# Editing a minibinder against UPF0225 protein Kalk_03900

The target is the bacterial UPF0225 protein Kalk_03900: MTELCPCGSGDSYQQCCGSYHQGNATPTTAEQLMRSRYSAFARKLPVYLLETLHPSKRAPDELAKLEQSVAQGRWLGLKIISCRDGLADQDTGYVAFKASHEDASQQTVLEENSRFIKENNRWYYVDGVLAPHKPPGRNDACWCGSGKKYKKCHG

The starting binder is: QSEEEKEKRINKIAKDAQKQLIKLYAKKEKEGKQEKEAEKMYKIFKKQMREILPDLSDKELEKKSKHRFEHSNRIAKLLGKVELAKEEKKKKQ

Predicted starting complex, target first:
Amino acid sequence: MTELCPCGSGDSYQQCCGSYHQGNATPTTAEQLMRSRYSAFARKLPVYLLETLHPSKRAPDELAKLEQSVAQGRWLGLKIISCRDGLADQDTGYVAFKASHEDASQQTVLEENSRFIKENNRWYYVDGVLAPHKPPGRNDACWCGSGKKYKKCHG
Amino acid sequence: QSEEEKEKRINKIAKDAQKQLIKLYAKKEKEGKQEKEAEKMYKIFKKQMREILPDLSDKELEKKSKHRFEHSNRIAKLLGKVELAKEEKKKKQ
């Protein structure tokens, strides 16, 4: 009951991402979907991850891959860095975030700019671009694919 | 009964419906027959929802029941296809 949502919203799991996982509510923005998918990784809910993955990205063995992915390690926290579009009245959105993960006593920070598409009034995760370990030069294109220089985007 | 207890009961009947729907969609049958069976399952689910939420208007009950059942139905269609694909691969081995 009083468990905080893994996504870091500050609300209880049941009142936040739990409502999406149980079908009581449906995410209306790309950020809400992104947070709910992070929480599904943390709570080991591979079916939710499959359902919210865009159908075109579901390989025949996708559920098995997701089951293996959520079984490894544990998620330590989420920080939303930026959102581009993805509002309730839009059909495309991008969410850049950092997520901390621990596996085999090693902690890593995953940074990704994730792309989302709304189809039939439901948001789906499509794909994402991971931040490189070595940042680009200041005047180089940003790793996120925005078309902006790194110094003017994620630098 | 508290709102939390009602929600737990709703989640239980939704999971039960989902299990039945997965079995429905894991069979090689015509989609028309599956849709009619799912409609029968929805009517049962809606009666169960009324028992949990006796004070809702008919309109509010229908809206809430349809929303929750459609969620279970979507997941069940997805998982039923996965189950059917697994059975097809076993037969070809």

Every structure and every verdict on binding here comes from prediction, not measurement.

## L79I

Binder L79, on helix 3, rests against target V47. What does L79I mean for target engagement?

Predicted engagement is weaker, so the starting design remains the baseline. The variant cannot be placed reliably, but isoleucine branches nearer the backbone and may fit this spot less well.

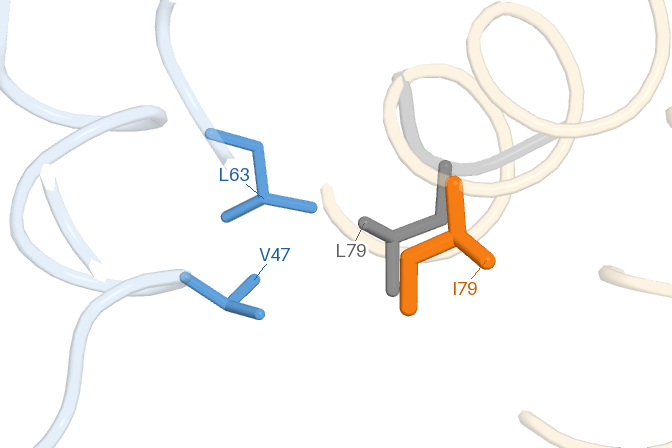
L79I near target V47 and L63, with the old side chain gray, the new one orange and target residues blue. The close-ups each come from a single predicted structure, whose polar contacts are dashed; the text goes by what most predictions agree on, which may be fewer bonds.

## N11Y and R74Y

Binder N11, on helix 1, hydrogen-bonds to target Q22, while binder R74 forms a salt bridge with target E51 and lies against target R122. Is binding worse or better with N11Y and R74Y?

Far worse, the prediction says. The new contacts are uncertain. Tyrosine cannot form the salt bridge, though either edit could be responsible.

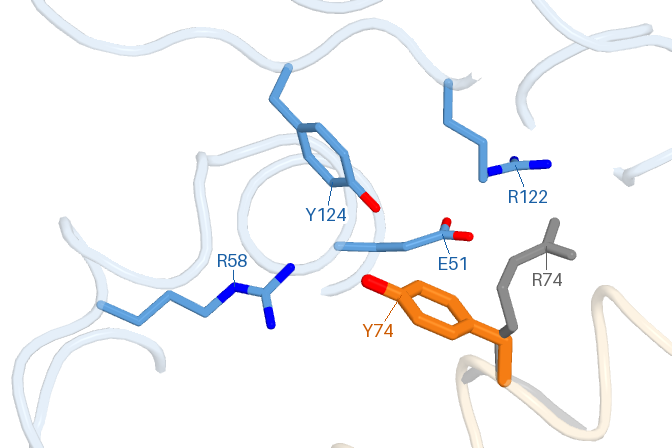
R74Y, overlaid on the baseline's pose, near target E51, R58, R122 and Y124.

## R74Y and L79F

Binder R74 pairs with target E51, and binder L79 touches target V47. Is R74Y with L79F beneficial, detrimental or neutral?

Strongly detrimental to predicted binding. No trustworthy arrangement emerges; the lost charge, the bulky rings or both may be to blame.

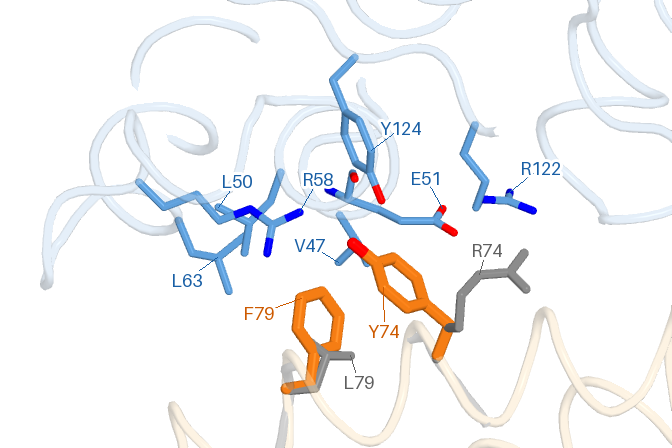
R74Y and L79F, overlaid on the baseline's pose, near target V47, E51, L63 and R122.

## D16E

Binder D16, on helix 1, has no lasting contact with the target. Does D16E improve binding, or is it a liability?

Neither: computed binding is about the same, and the edit is not kept. Glutamate preserves the charge and also makes no consistent contact, which probably explains why.

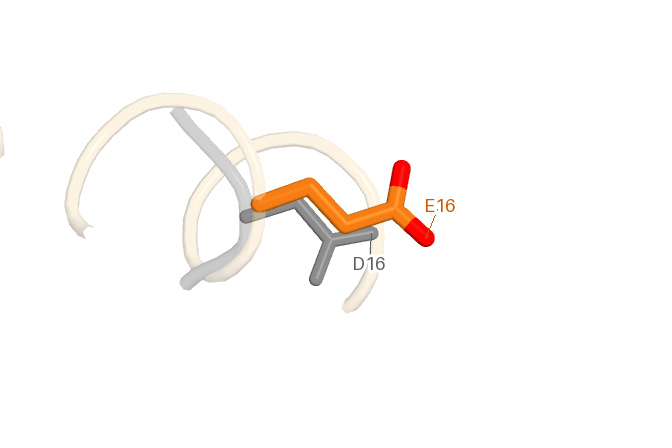
D16E, with no target residue close enough to show.

## N11L and L79V

Binder N11 hydrogen-bonds to target Q22, and binder L79 meets target V47. What do N11L and L79V do to binding?

They greatly impair modelled binding and leave the pose uncertain. Leucine's side chain cannot hydrogen-bond, and valine may fall short of V47, but this step cannot separate those effects.

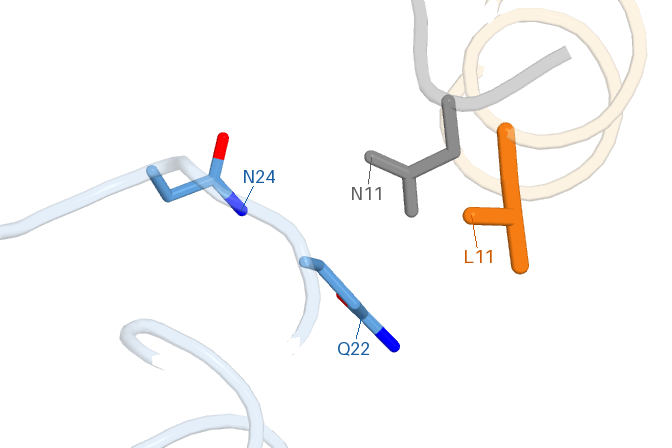
N11L beside target Q22 and N24.

## E7Q and R74M

Binder E7 hydrogen-bonds to target N24, and binder R74 bridges to target E51. With E7Q and R74M, would the binder hold on more firmly?

No, its expected hold is much weaker. The contacts are unresolved. Each edit removes a charge, and losing the E51 salt bridge is one plausible cost.

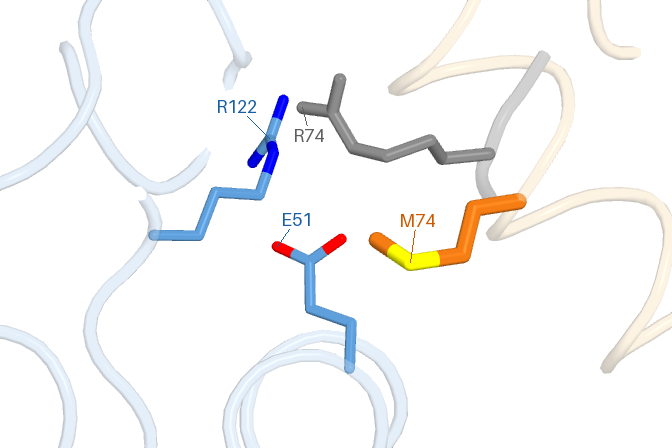
R74M beside target E51 and R122.

## R68P

Binder R68 lies along target G23 and N24, hydrogen-bonding to N24 and the backbone of target Q22. How is R68P likely to affect engagement?

It weakens predicted engagement, and no dependable pose results. Proline cannot supply those bonds and may also distort helix 3.

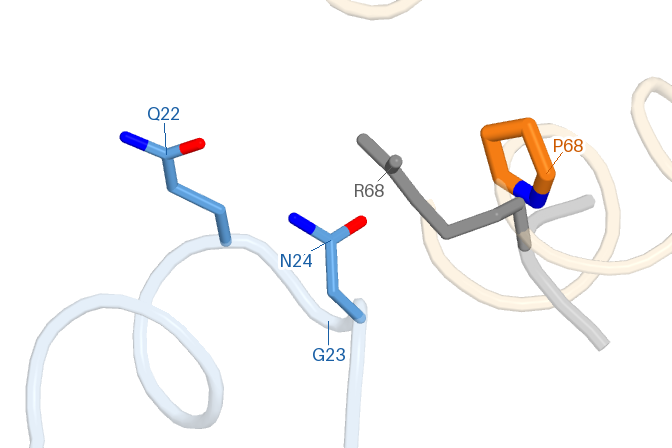
R68P beside target Q22, G23 and N24.

## N11Y and R68N

Binder N11 and R68 both hydrogen-bond to target Q22, and R68 also bonds to target N24. Do N11Y and R68N make binding worse or better?

Computed binding is far worse, with the binder's placement in doubt. Asparagine may be too short to replace arginine, and tyrosine may crowd Q22.

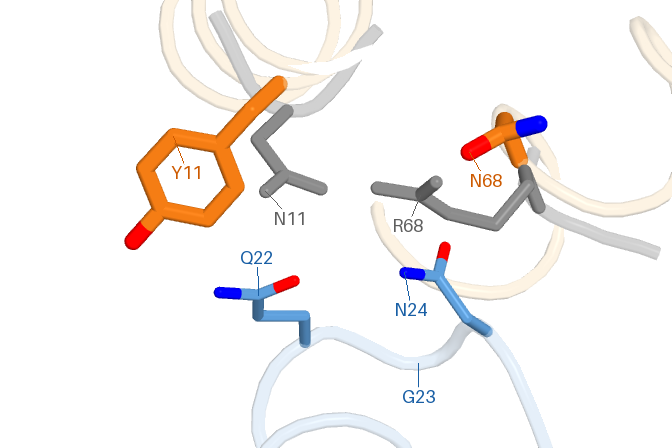
R68N and N11Y near target Q22, G23 and N24.

## L78F

Binder L78 sits against target E51 and R58. Which label suits L78F: beneficial, detrimental or neutral?

Detrimental, with a large predicted loss from this edit alone. There are no reliable contacts to explain it, though a rigid ring may not fit where leucine does.

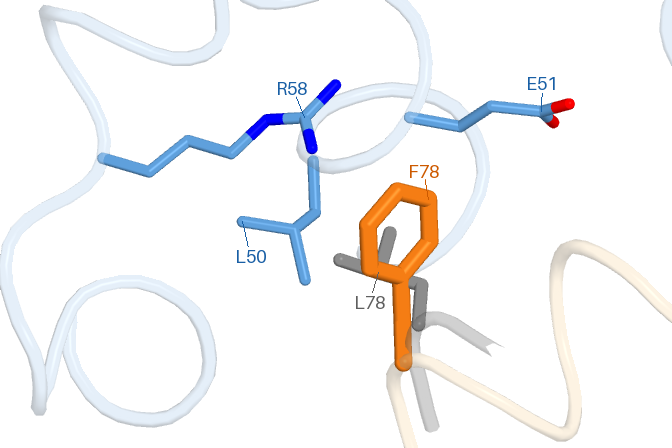
L78F among target L50, E51 and R58.

## N11D and I75R

Binder N11 bonds to target Q22, and binder I75 touches target E51. Are N11D and I75R an improvement or a liability?

Neither: predicted binding stays about level, and the starting design is still the baseline. Binder D11 makes no regular contact. Binder R75 leans on target V47 and forms a salt bridge with E51, while binder R74 loses its own. The bridge seems to move between arginines without a net gain.

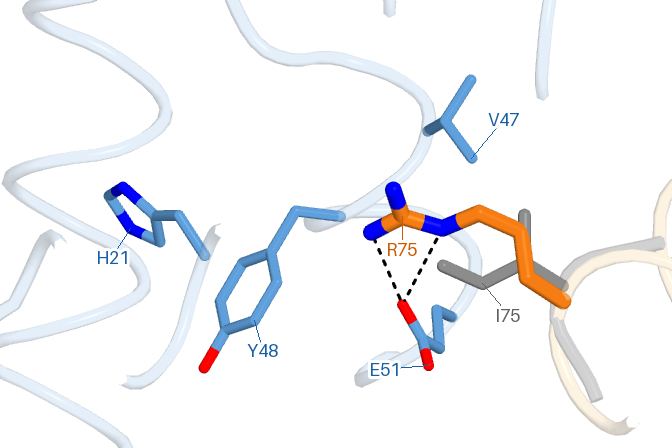
I75R among target H21, V47, Y48 and E51.

## R74K and V82M

Binder R74 contacts target E51 and R122, and binder V82 rests on target L63. How do R74K and V82M change binding?

They sharply impair it in the prediction, which settles on no clear pose. Lysine keeps the charge, so arginine's shape may matter, methionine may be too long, or both.

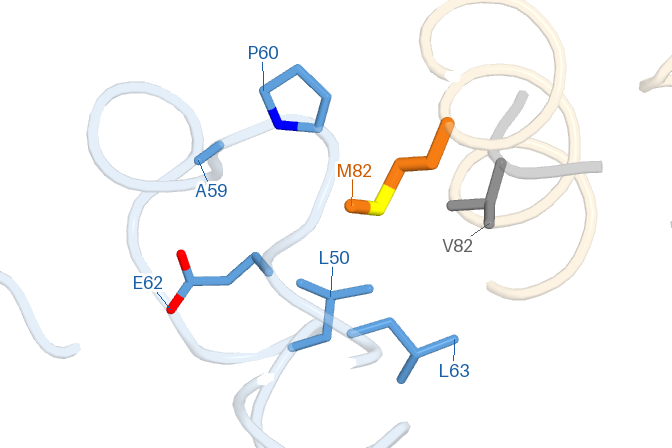
V82M near target L50, P60, E62 and L63.

## N11A

Binder N11 both touches and hydrogen-bonds to target Q22. Would N11A give a firmer hold?

No, the modelled hold is about as firm as before, and the edit is dropped. Alanine makes no persistent contact, so this bond appears dispensable. That casts suspicion on L79V in its earlier pairing with N11L, although leucine's bulk could have its own cost.

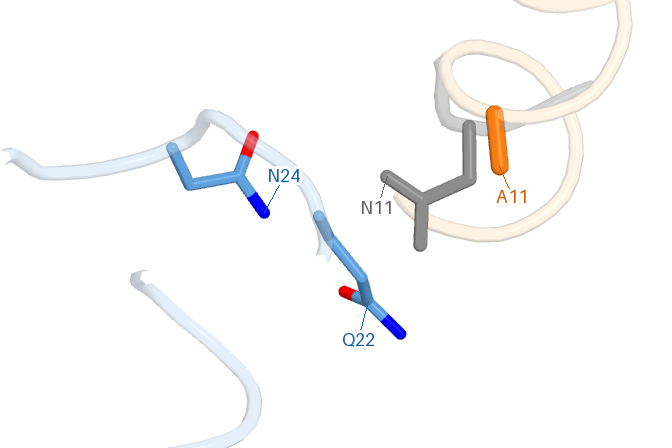
N11A beside target Q22 and N24.

## V82I

Binder V82, on helix 3, contacts target L63. What follows for engagement from V82I?

Predicted engagement is stronger, and this design becomes the baseline. Binder I82 only grazes target L50, so the contacts do not readily explain the gain. A slightly larger nonpolar side chain may suit the space near target L50 and L63.

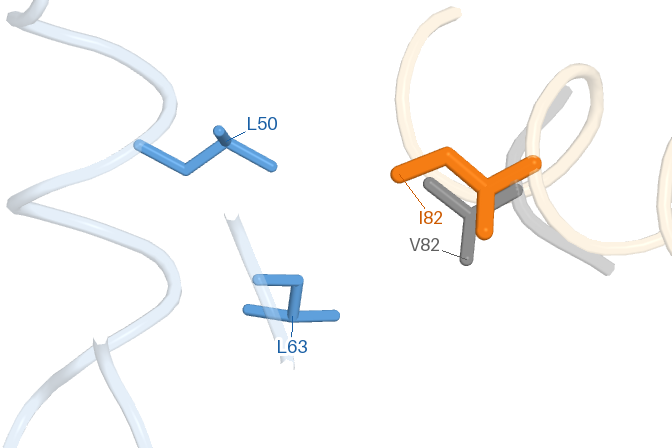
V82I beside target L50 and L63.

## Q20K and H67M

Binder Q20 has no stable target contact, and binder H67 just brushes target G23, N24, A25 and T26. Is binding worse or better with Q20K and H67M?

Far better, as computed, and both edits join V82I in the baseline. Binder K20 still lacks a stable contact, while binder M67 settles against target N24. Nearby, binder H71 gains contact with target Q22 and a hydrogen bond to the backbone of target H21. Flexible methionine may let helix 3 sit closer to the target's loop, but neither edit is tested alone.

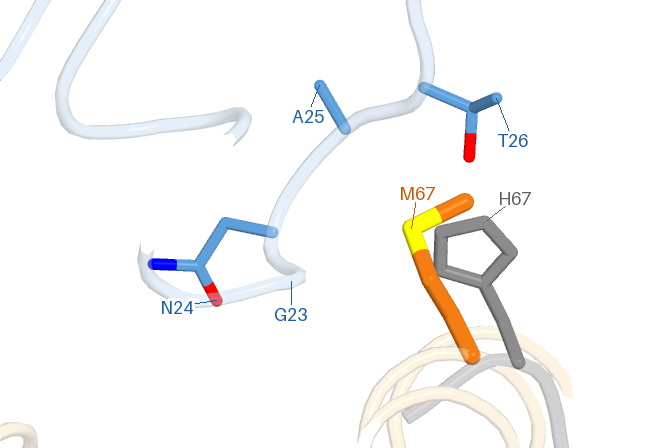
H67M beside target G23, N24, A25 and T26.

## E7D and R74M

Binder E7 bonds to target N24, and binder R74 pairs with target E51. Do E7D and R74M count as beneficial, detrimental or neutral?

Highly detrimental to expected binding, so the baseline stands. The geometry is unclear, but methionine cannot form the salt bridge, and the shorter aspartate may miss N24.

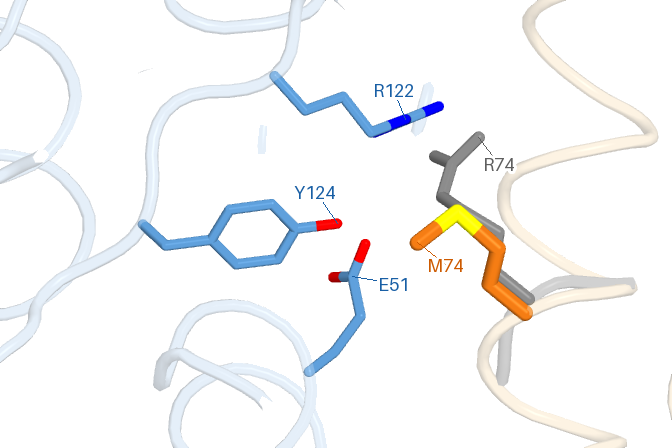
R74M near target E51, R122 and Y124.

## N11S and R68G

Binder N11 now only skims target Q22, while binder R68 still bonds to Q22's backbone and target N24. Do N11S and R68G help binding, or are they a liability?

They are a serious predicted liability. Neither new residue keeps a contact, and the hydrogen bonds from binder E7 to target N24 and binder H71 to target H21 also vanish. Since N11A is tolerated in the starting design, R68G is the likelier cause: glycine removes the side chain and may loosen the helix.

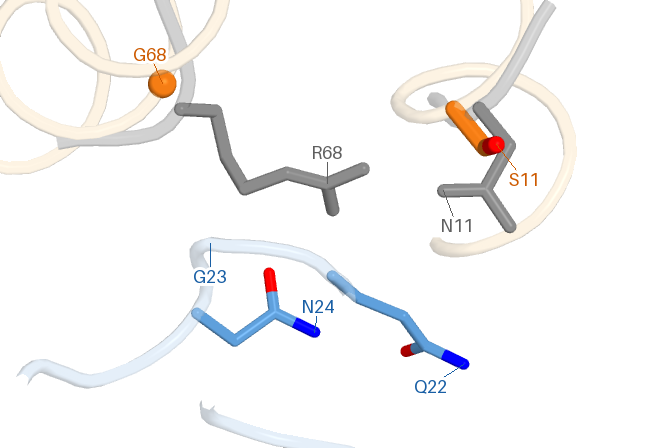
R68G and N11S near target Q22, G23 and N24.

## R68K and H71M

Binder R68 bonds to target Q22 and N24, while binder H71 touches target Q22 and G23 and bonds to the backbone of target H21. What do R68K and H71M do to binding?

They severely impair predicted binding and are not kept. Binder K68 retains the bonds to Q22 and N24, and binder R74 gains packing against target E51. Binder M71 touches target H21 and Y48 but lacks the backbone bond. That loss may be the main cost, though lysine could contribute.

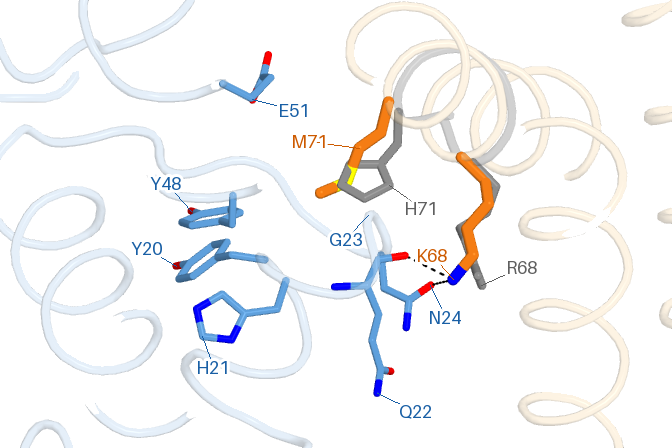
H71M and R68K near target H21, Q22, G23, N24 and Y48.

## The final design

The best design carries Q20K, H67M and V82I, and is predicted to bind far better than the start: QSEEEKEKRINKIAKDAQKKLIKLYAKKEKEGKQEKEAEKMYKIFKKQMREILPDLSDKELEKKSKMRFEHSNRIAKLLGKIELAKEEKKKKQ

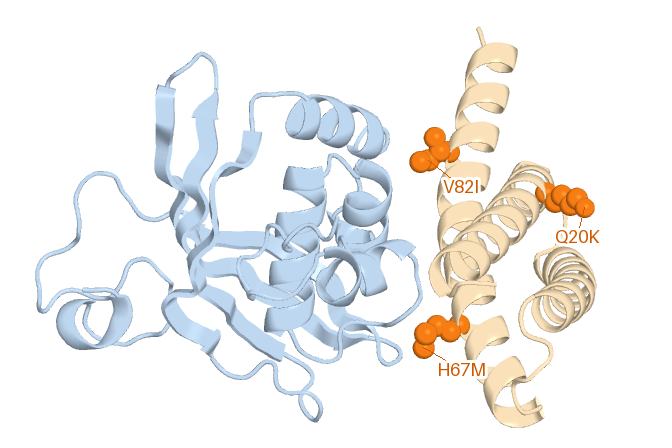
The final complex, with the target pale blue, the binder pale orange and the changed side chains as orange spheres.

## What does this target want from a binder?

The predictions favor an interface carried by helix 3, with polar side chains reaching target H21 through N24. Binder R68 and H71 hydrogen-bond to this stretch, joined by E7 from helix 1. Methionine at binder position 67 appears to suit target N24, though its gain comes together with Q20K. Binder position 11 can do without its hydrogen bond.

At target E51, the predictions favor an arginine partner. Every variant replacing binder R74 fares far worse, although each carries another edit.

Near target V47, L50, E51 and L63, they favor closely matched aliphatic side chains: binder I75, L78, L79 and I82, with arginine also tolerated at 75 alongside N11D. They argue against phenylalanine at 78, isoleucine at 79, proline or short side chains at 68, and trading H71's hydrogen bond for nonpolar contact.